The target is a DUF2188 domain-containing protein.

Target sequence: MAAWTWRFEKADGTEVEPSLQPDEFTTQGDAESWIGEFFKELAEGGTDQVTLFEDGTKIYGPMSLHQDDPEDEPEV

Starting nanobody, numbered sequentially along the chain: QLQLVESGGGLVQAGGSLRLSCTASGSYTSAGWFRQGPGKEREFVAVIIVAVGMSVYVDSVKGRFTISRDNAKNTLYLQMNSLKSEDTAVYYCAAFTVDSDGFAYWGKGTRVTVSS

A model of the two together, with the target as the first chain:
Amino acid sequence: MAAWTWRFEKADGTEVEPSLQPDEFTTQGDAESWIGEFFKELAEGGTDQVTLFEDGTKIYGPMSLHQDDPEDEPEV
Amino acid sequence: QLQLVESGGGLVQAGGSLRLSCTASGSYTSAGWFRQGPGKEREFVAVIIVAVGMSVYVDSVKGRFTISRDNAKNTLYLQMNSLKSEDTAVYYCAAFTVDSDGFAYWGKGTRVTVSS
């Protein structure tokens, strides 16, 4: 069973304790939805960027949380 | 079952530009480009997270590569500028849907060769 997790980081890559600590996610989509819901609160709480892992393997990142508004381009 | 078809690879001189395309047969929640260079492990290049509207790039391509989408054509693009020999690789389009476990859908790959 895969576990999807976010690593919460300062801009220099140093790990930081986030203002919100999620459980492990069972799907990539749940992890991505969670970060999209809470990225502003995380940013206000001192997190600058996040990196996505599957069972300890980096999938992508670091992704900055300091965005004015994320672009929402859902496929029709 | 999501199908992905890449195009746009080729031979280009260092400093040149190339645009990769990936047409999808259906919807996805995230998609991106990964690459595998000679003798190397596959690495992430750029990802767009559709539902959140965020894009992320590997550091070595920031400022040179741009990921984008054409929603009407259901096509993902990677614009590659200021190409370097280290960008030589097979580039793969990859995607996942809400039901997949990670990036489960992959194209066949398109080869990019950057000559010096």
């Amino acid at each position: 069973m895969a576990a999807w997790t976010w690593r919460f980081e300062k801009a220099d890559g140093t790990e930081v304790e986030p203002s919100l600590q999620p459980d492990e996610f069972t799907t990539q989509g749940d992890a991505e939805s969670w970060i999209g819901e809470f990225f502003k609160e995380l940013a206000e709480g001192g997190t600058d960027q996040v990196t996505l892992f599957e069972d300890g393997t980096k999938i992508y990142g670091p992704m900055s949380l300091h965005q004015d508004d994320p672009e929402d381009e859902p496929e029709v | 079952q999501l199908q992905l078809v890449e195009s746009g690879g080729g031979l280009v001189q260092a400093g040149g530009s190339l645009r990769l395309s990936c047409t999808a047969s259906g919807s996805y929640t995230s998609a991106g480009w990964f690459r595998q260079g000679p003798g190397k492990e596959r690495e992430f290049v750029a990802v767009i997270i559709v539902a959140v509207g965020m894009s992320v790039y590997v550091d070595s391509v920031k400022g040179r590569f741009t990921i984008s989408r054409d929603n009407a054509k259901n096509t993902l693009y990677l614009q590659m500028n200021s190409l370097k020999s280290e960008d030589t690789a097979v580039y793969y389009c990859a995607a996942f849907t809400v039901d997949s476990d990670g990036f489960a859908y992959w194209g066949k790959g398109t080869r990019v060769t950057v000559s010096s």

None of these binders was made or tested, so every structure and binding effect is a prediction.

The first round makes the edit D101S in the binder, and it is predicted to be neutral. D101 only grazes the target's A2, W4, T26 and E54. With serine there, the pose shifts and a backbone hydrogen bond forms to the target's W4. A new hydrogen bond need not bring a net gain, and the starting design remains the running best.

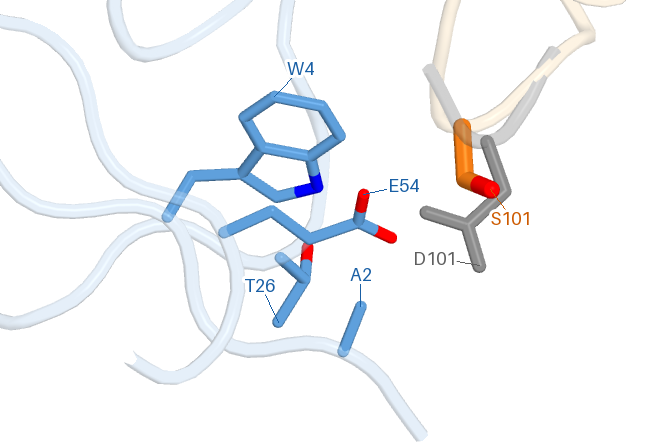
D101S is shown with the old side chain in gray, the new one in orange, and target residues A2, W4, T26 and E54 in blue. Each close-up shows one of several predicted models, with close polar atoms joined by dashes; the discussion ignores those that don't recur across predictions.

Round two tries G102F, which comes out behind in the prediction. The binder's G102 lies at the edge of contact with the target's W4 and Q28, and with phenylalanine in its place the complex cannot be modelled reliably. There may be no room for a ring here, or the loop may need the backbone flexibility of glycine.

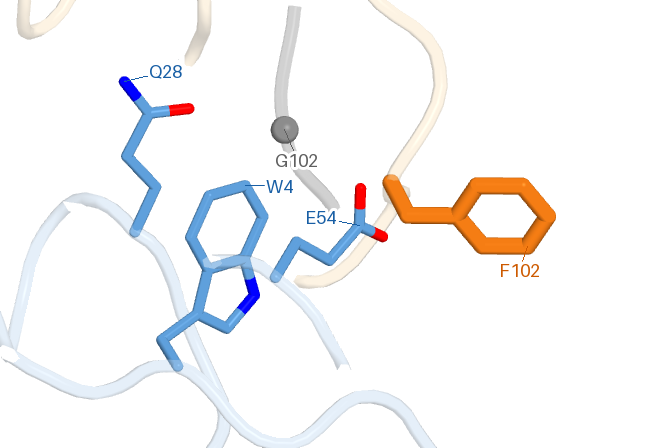
G102F is shown with target residues W4, Q28 and E54.

For S30K, in round three, the predicted effect is strongly negative. The binder's S30 forms a hydrogen bond to E32, on a target helix. Lysine might seem a natural partner for a glutamate, yet the variant has no dependable pose. One reading is that the spacing suits a short hydroxyl side chain and cannot accommodate a long one, whatever its charge.

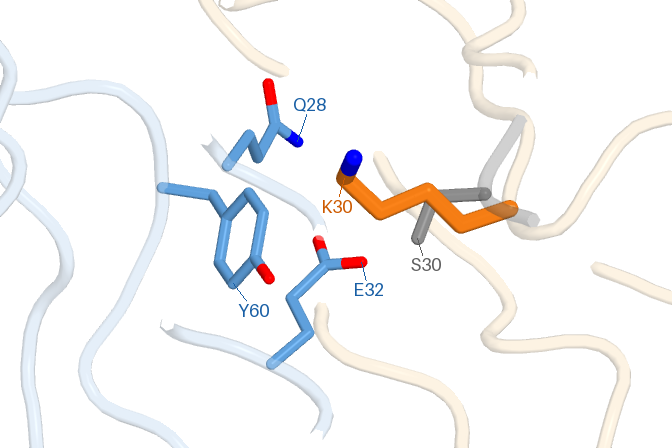
S30K is laid onto the earlier design's pose, beside target residues Q28, E32 and Y60.

Round four brings M54I, which is expected to reduce affinity greatly. The binder's M54 rests against the target's helical F39 and loop residues M63 and Q67, whereas the isoleucine variant cannot be placed with confidence. Both side chains are hydrophobic, so shape is the likelier cause: isoleucine branches next to the backbone and has less reach.

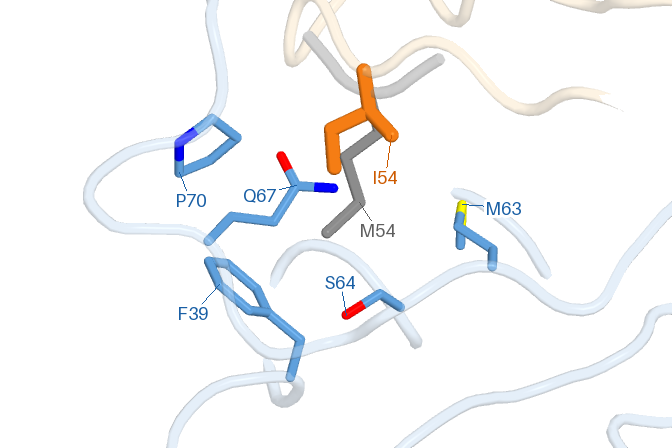
M54I is overlaid on the earlier design's pose, with target residues F39, M63, S64, Q67 and P70.

In round five, S30G is predicted to be highly deleterious. Glycine removes the hydroxyl available to the target's E32, and no reliable pose remains. Taken with the lysine result, this suggests that the position needs a side chain that is both small and able to form a hydrogen bond.

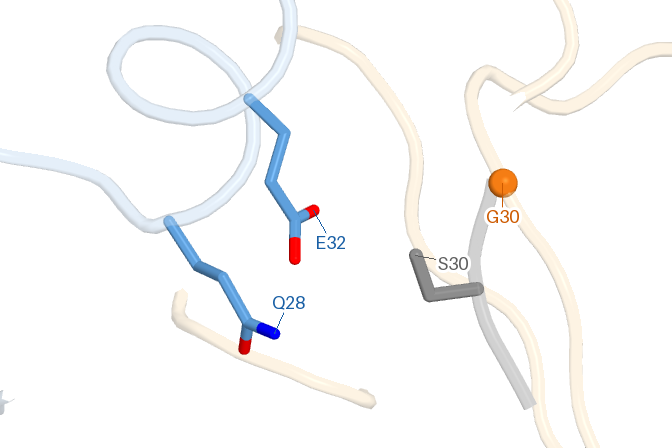
S30G appears beside the target's Q28 and E32.

The edit in round six is V52N, and its predicted effect is negative. The binder's V52 lies against G36 in the target helix, while the asparagine variant has an uncertain placement. A helical glycine leaves a shallow patch that a nonpolar side chain can cover, and a polar amide probably suits that patch less well.

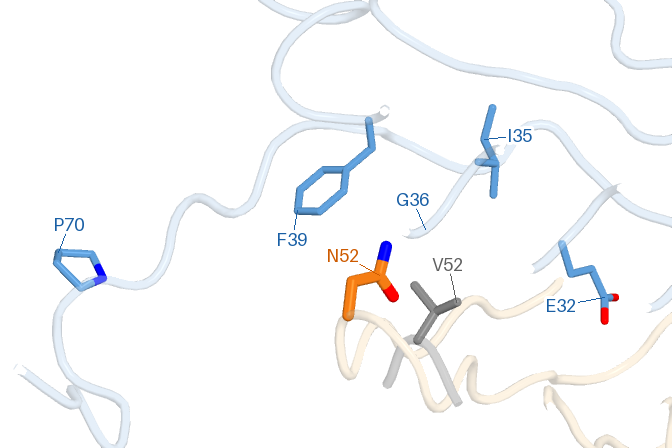
V52N is shown with the target's E32, I35, G36, F39 and P70.

M54V, in round seven, comes out far behind in the prediction. Methionine's contacts with the target's F39, M63 and Q67 give way to a complex with no trustworthy pose. Valine shares the early branch of isoleucine and is shorter still, which supports the idea that this site needs reach.

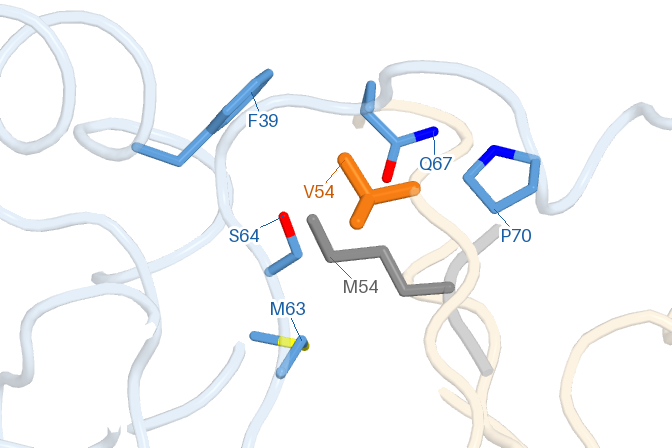
M54V is drawn among target residues F39, M63, S64, Q67 and P70.

Round eight tests G102W, and a large loss of affinity is expected. Glycine's faint contact with the target's W4 and Q28 is again replaced by an unresolved pose. Tryptophan is larger than phenylalanine and fares worse, as crowding would imply. The running best is still the starting design.

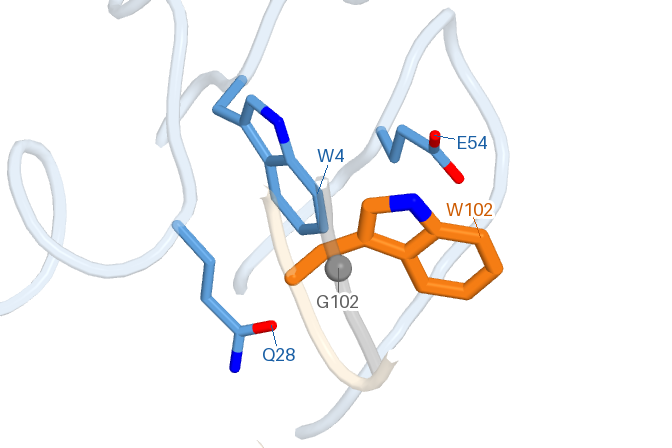
G102W appears with the target's W4, Q28 and E54.

In round nine, M54F is predicted to be beneficial. Phenylalanine meets the target's F39, M63 and Q67, just as methionine does. With those partners retained, the gain plausibly comes from fit: a flat, rigid ring offers a broad surface to the target's aromatic and methionine side chains, and it extends farther than isoleucine or valine. M54F is carried forward in the new running best.

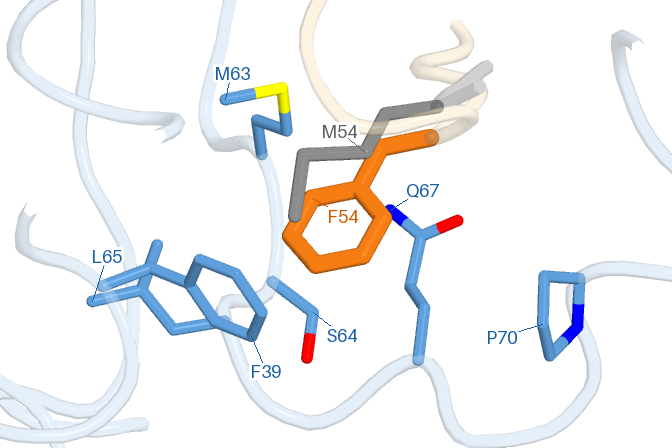
M54F is shown among target residues F39, M63, S64, L65, Q67 and P70.

Round ten applies F54R to that design, with a negative predicted effect. Arginine exchanges the packing against the target's F39, M63 and Q67 for hydrogen bonds to the target backbone at S64 and H66. The pose moves, the binder's S55 loses its backbone hydrogen bond to target Q67, and the binder's V56 leaves target G61. The new polar contacts apparently do not repay these losses, and F54 stays.

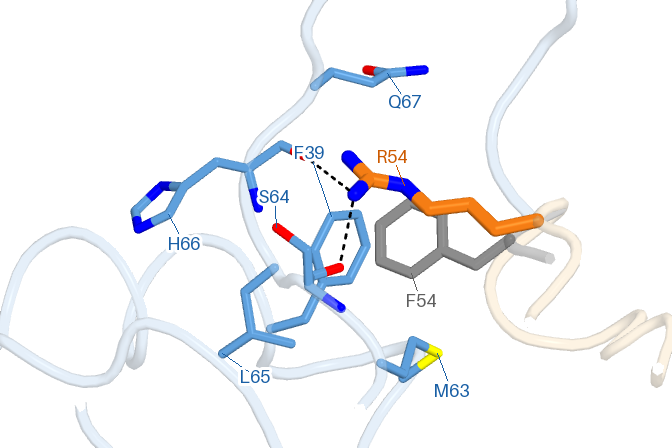
F54R is drawn with the target's F39, M63, S64, L65, H66 and Q67.

V47R, in round eleven, is expected to reduce affinity. The binder's V47 sits against Y60 on a target strand. Arginine keeps that contact and also reaches the target's E32, forming a salt bridge. However, the pose shifts, and the binder's F44, I49 and F96 lose contact with the target's G61, Y60 and G29, respectively. The salt bridge seems to be worth less than the packing it disturbs.

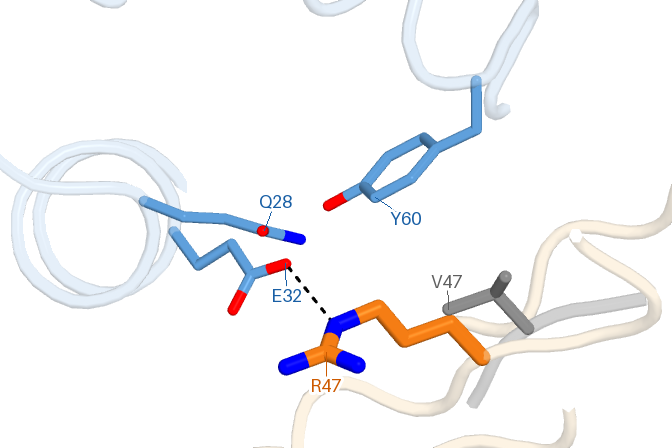
V47R is shown beside target residues Q28, E32 and Y60.

Round twelve makes the edit S55T, which comes out ahead in the prediction. Serine and threonine both form a backbone hydrogen bond to the target's Q67, so the contacts do not explain the difference. The branched threonine may help hold the local backbone in a suitable shape. S55T joins M54F in the running best.

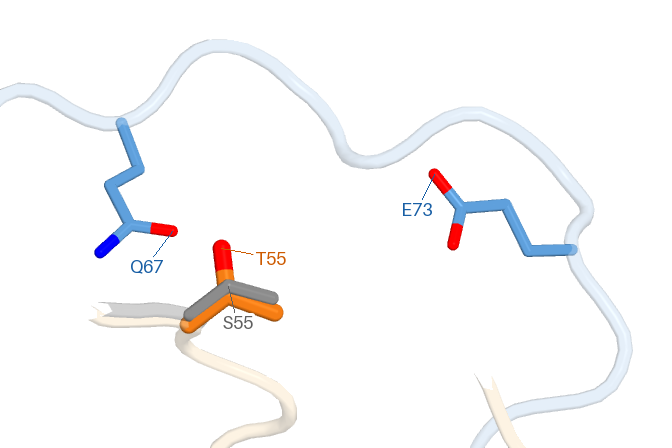
S55T appears with target residues Q67 and E73.

For D101M, in round thirteen, the predicted effect is negative. In the running best, D101 brushes the target's A2, W4, T26 and T27, while methionine keeps only light contact with T26 and T27. Since serine is tolerated here in the starting design, the charge is probably dispensable. The cost more likely comes from putting a long nonpolar side chain where it finds little to bury itself against.

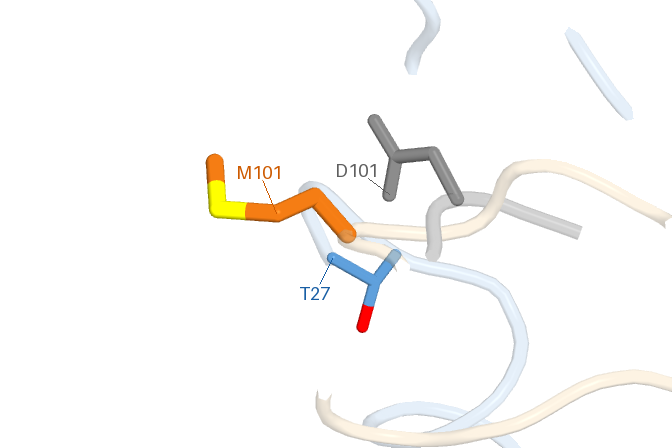
D101M is shown near the target's T27, with the old binder laid onto the new pose.

Round fourteen tries V56Y, predicted to be strongly deleterious. The binder's V56 nestles against the target's Y60, G61 and M63, where a strand runs into a loop. The tyrosine variant cannot be positioned reliably, which suggests that this space is too tight for a large ring.

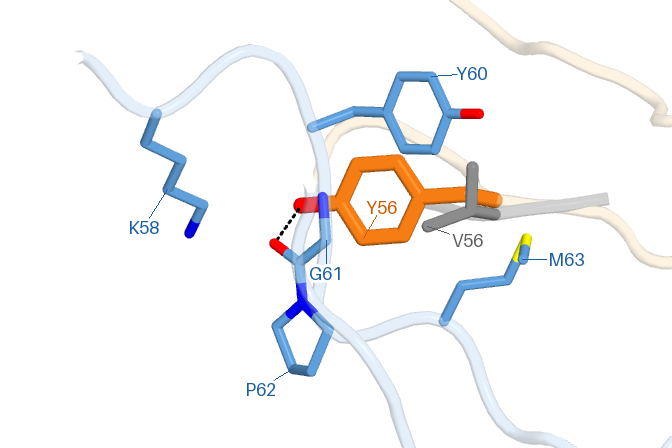
V56Y is drawn with target residues K58, Y60, G61, P62 and M63.

In round fifteen, V47A is expected to reduce affinity sharply. Valine touches the target's Y60, but alanine makes no lasting contact with the target, and the binder's F44 also loses its contact with target G61. With arginine and alanine both behind, a medium-sized nonpolar side chain seems best able to reach Y60 while preserving the neighbouring packing.

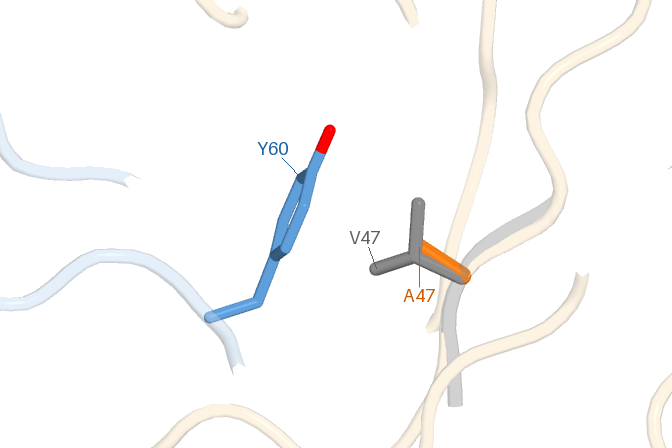
V47A is shown beside the target's Y60.

V56Q, the edit in round sixteen, falls far behind in the prediction. In place of valine's packing against the target's Y60, G61 and M63, there is no convincing pose. Glutamine is slimmer and more flexible than tyrosine, but both are longer and more polar than valine. The likely preference is for a compact hydrophobic residue, and V56 is retained.

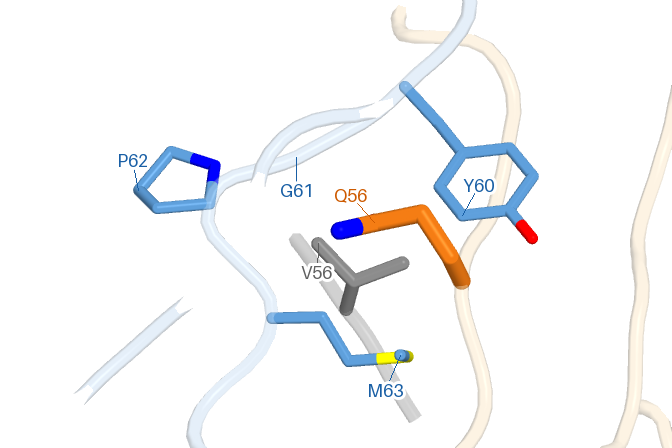
V56Q appears among target residues Y60, G61, P62 and M63.

Round seventeen introduces V52I, which is expected to enhance affinity. Isoleucine lies against the target's G36, as valine does. Its extra carbon may cover the shallow patch on the helix more fully, a reading that also fits the poorer result with polar asparagine. The running best now carries V52I+M54F+S55T.

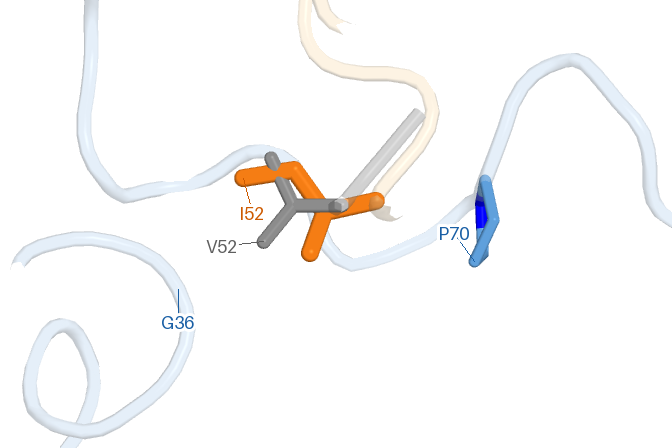
V52I is shown with the target's G36 and P70.

In round eighteen the edit is F96D, and the predicted effect is positive. The binder's F96 contacts the target's Q28, G29 and E32. Aspartate keeps only the packing against Q28 and brings a negative charge close to E32, which would ordinarily be unfavorable.

Elsewhere, the binder's S30 gains a hydrogen bond to target Q28, and its D101 now rests against target W4 and hydrogen bonds to the backbone of Q28, although its F54 loses contact with target L65. Removing the bulky ring may let the surrounding residues settle closer, outweighing the repulsion. F96D is kept.

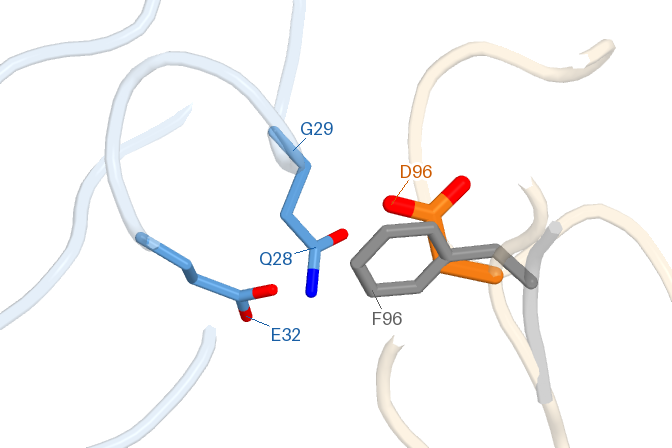
F96D is drawn beside target residues Q28, G29 and E32.

The best design overall carries V52I+M54F+S55T+F96D. It comes out far ahead of the starting design in the prediction, and its interface is modelled with confidence.

Final sequence: QLQLVESGGGLVQAGGSLRLSCTASGSYTSAGWFRQGPGKEREFVAVIIVAIGFTVYVDSVKGRFTISRDNAKNTLYLQMNSLKSEDTAVYYCAADTVDSDGFAYWGKGTRVTVSS

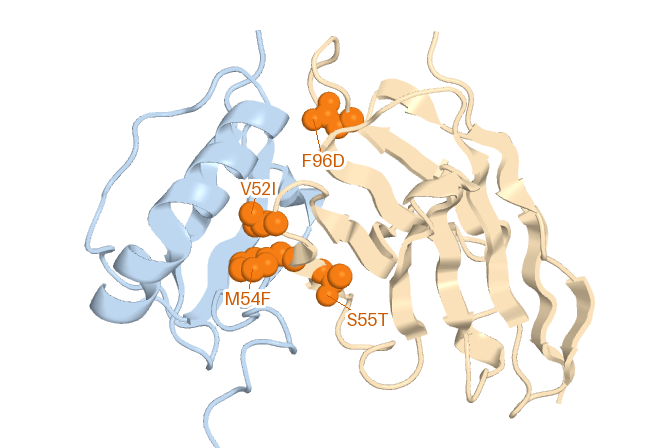
The whole final complex is shown with the target in pale blue, the binder in pale orange, and the side chains that differ from the start as orange spheres.

Against this target, the predictions favor a binder that lays a closely fitted nonpolar surface over the target's I59, Y60, G61 and M63. The binder's F44, V47, I49, V56 and F103 supply that surface, although only positions 47 and 56 are varied here. Valine is preferred at both, over alanine or arginine at 47 and over tyrosine or glutamine at 56. Nearby, the predictions favor isoleucine at binder position 52 to cover the target's G36, and phenylalanine at 54 to reach the target's F39, M63 and Q67. Threonine is favored at 55, where it forms both backbone and side-chain hydrogen bonds with target Q67 in the final design.

Around the target's Q28 and E32, the predictions favor small polar side chains. The binder's S30 hydrogen bonds to both, and its D101 engages the target's W4, T27 and Q28 backbone. Aspartate is preferred to phenylalanine at binder position 96, perhaps for its size rather than its charge, and glycine is preferred to either aromatic residue tried at 102.

The predictions argue against short branched side chains or arginine at binder position 54, asparagine at 52, lysine or glycine at 30, and methionine at 101. More generally, they disfavor adding a salt bridge or hydrogen bond at the expense of the packing around it.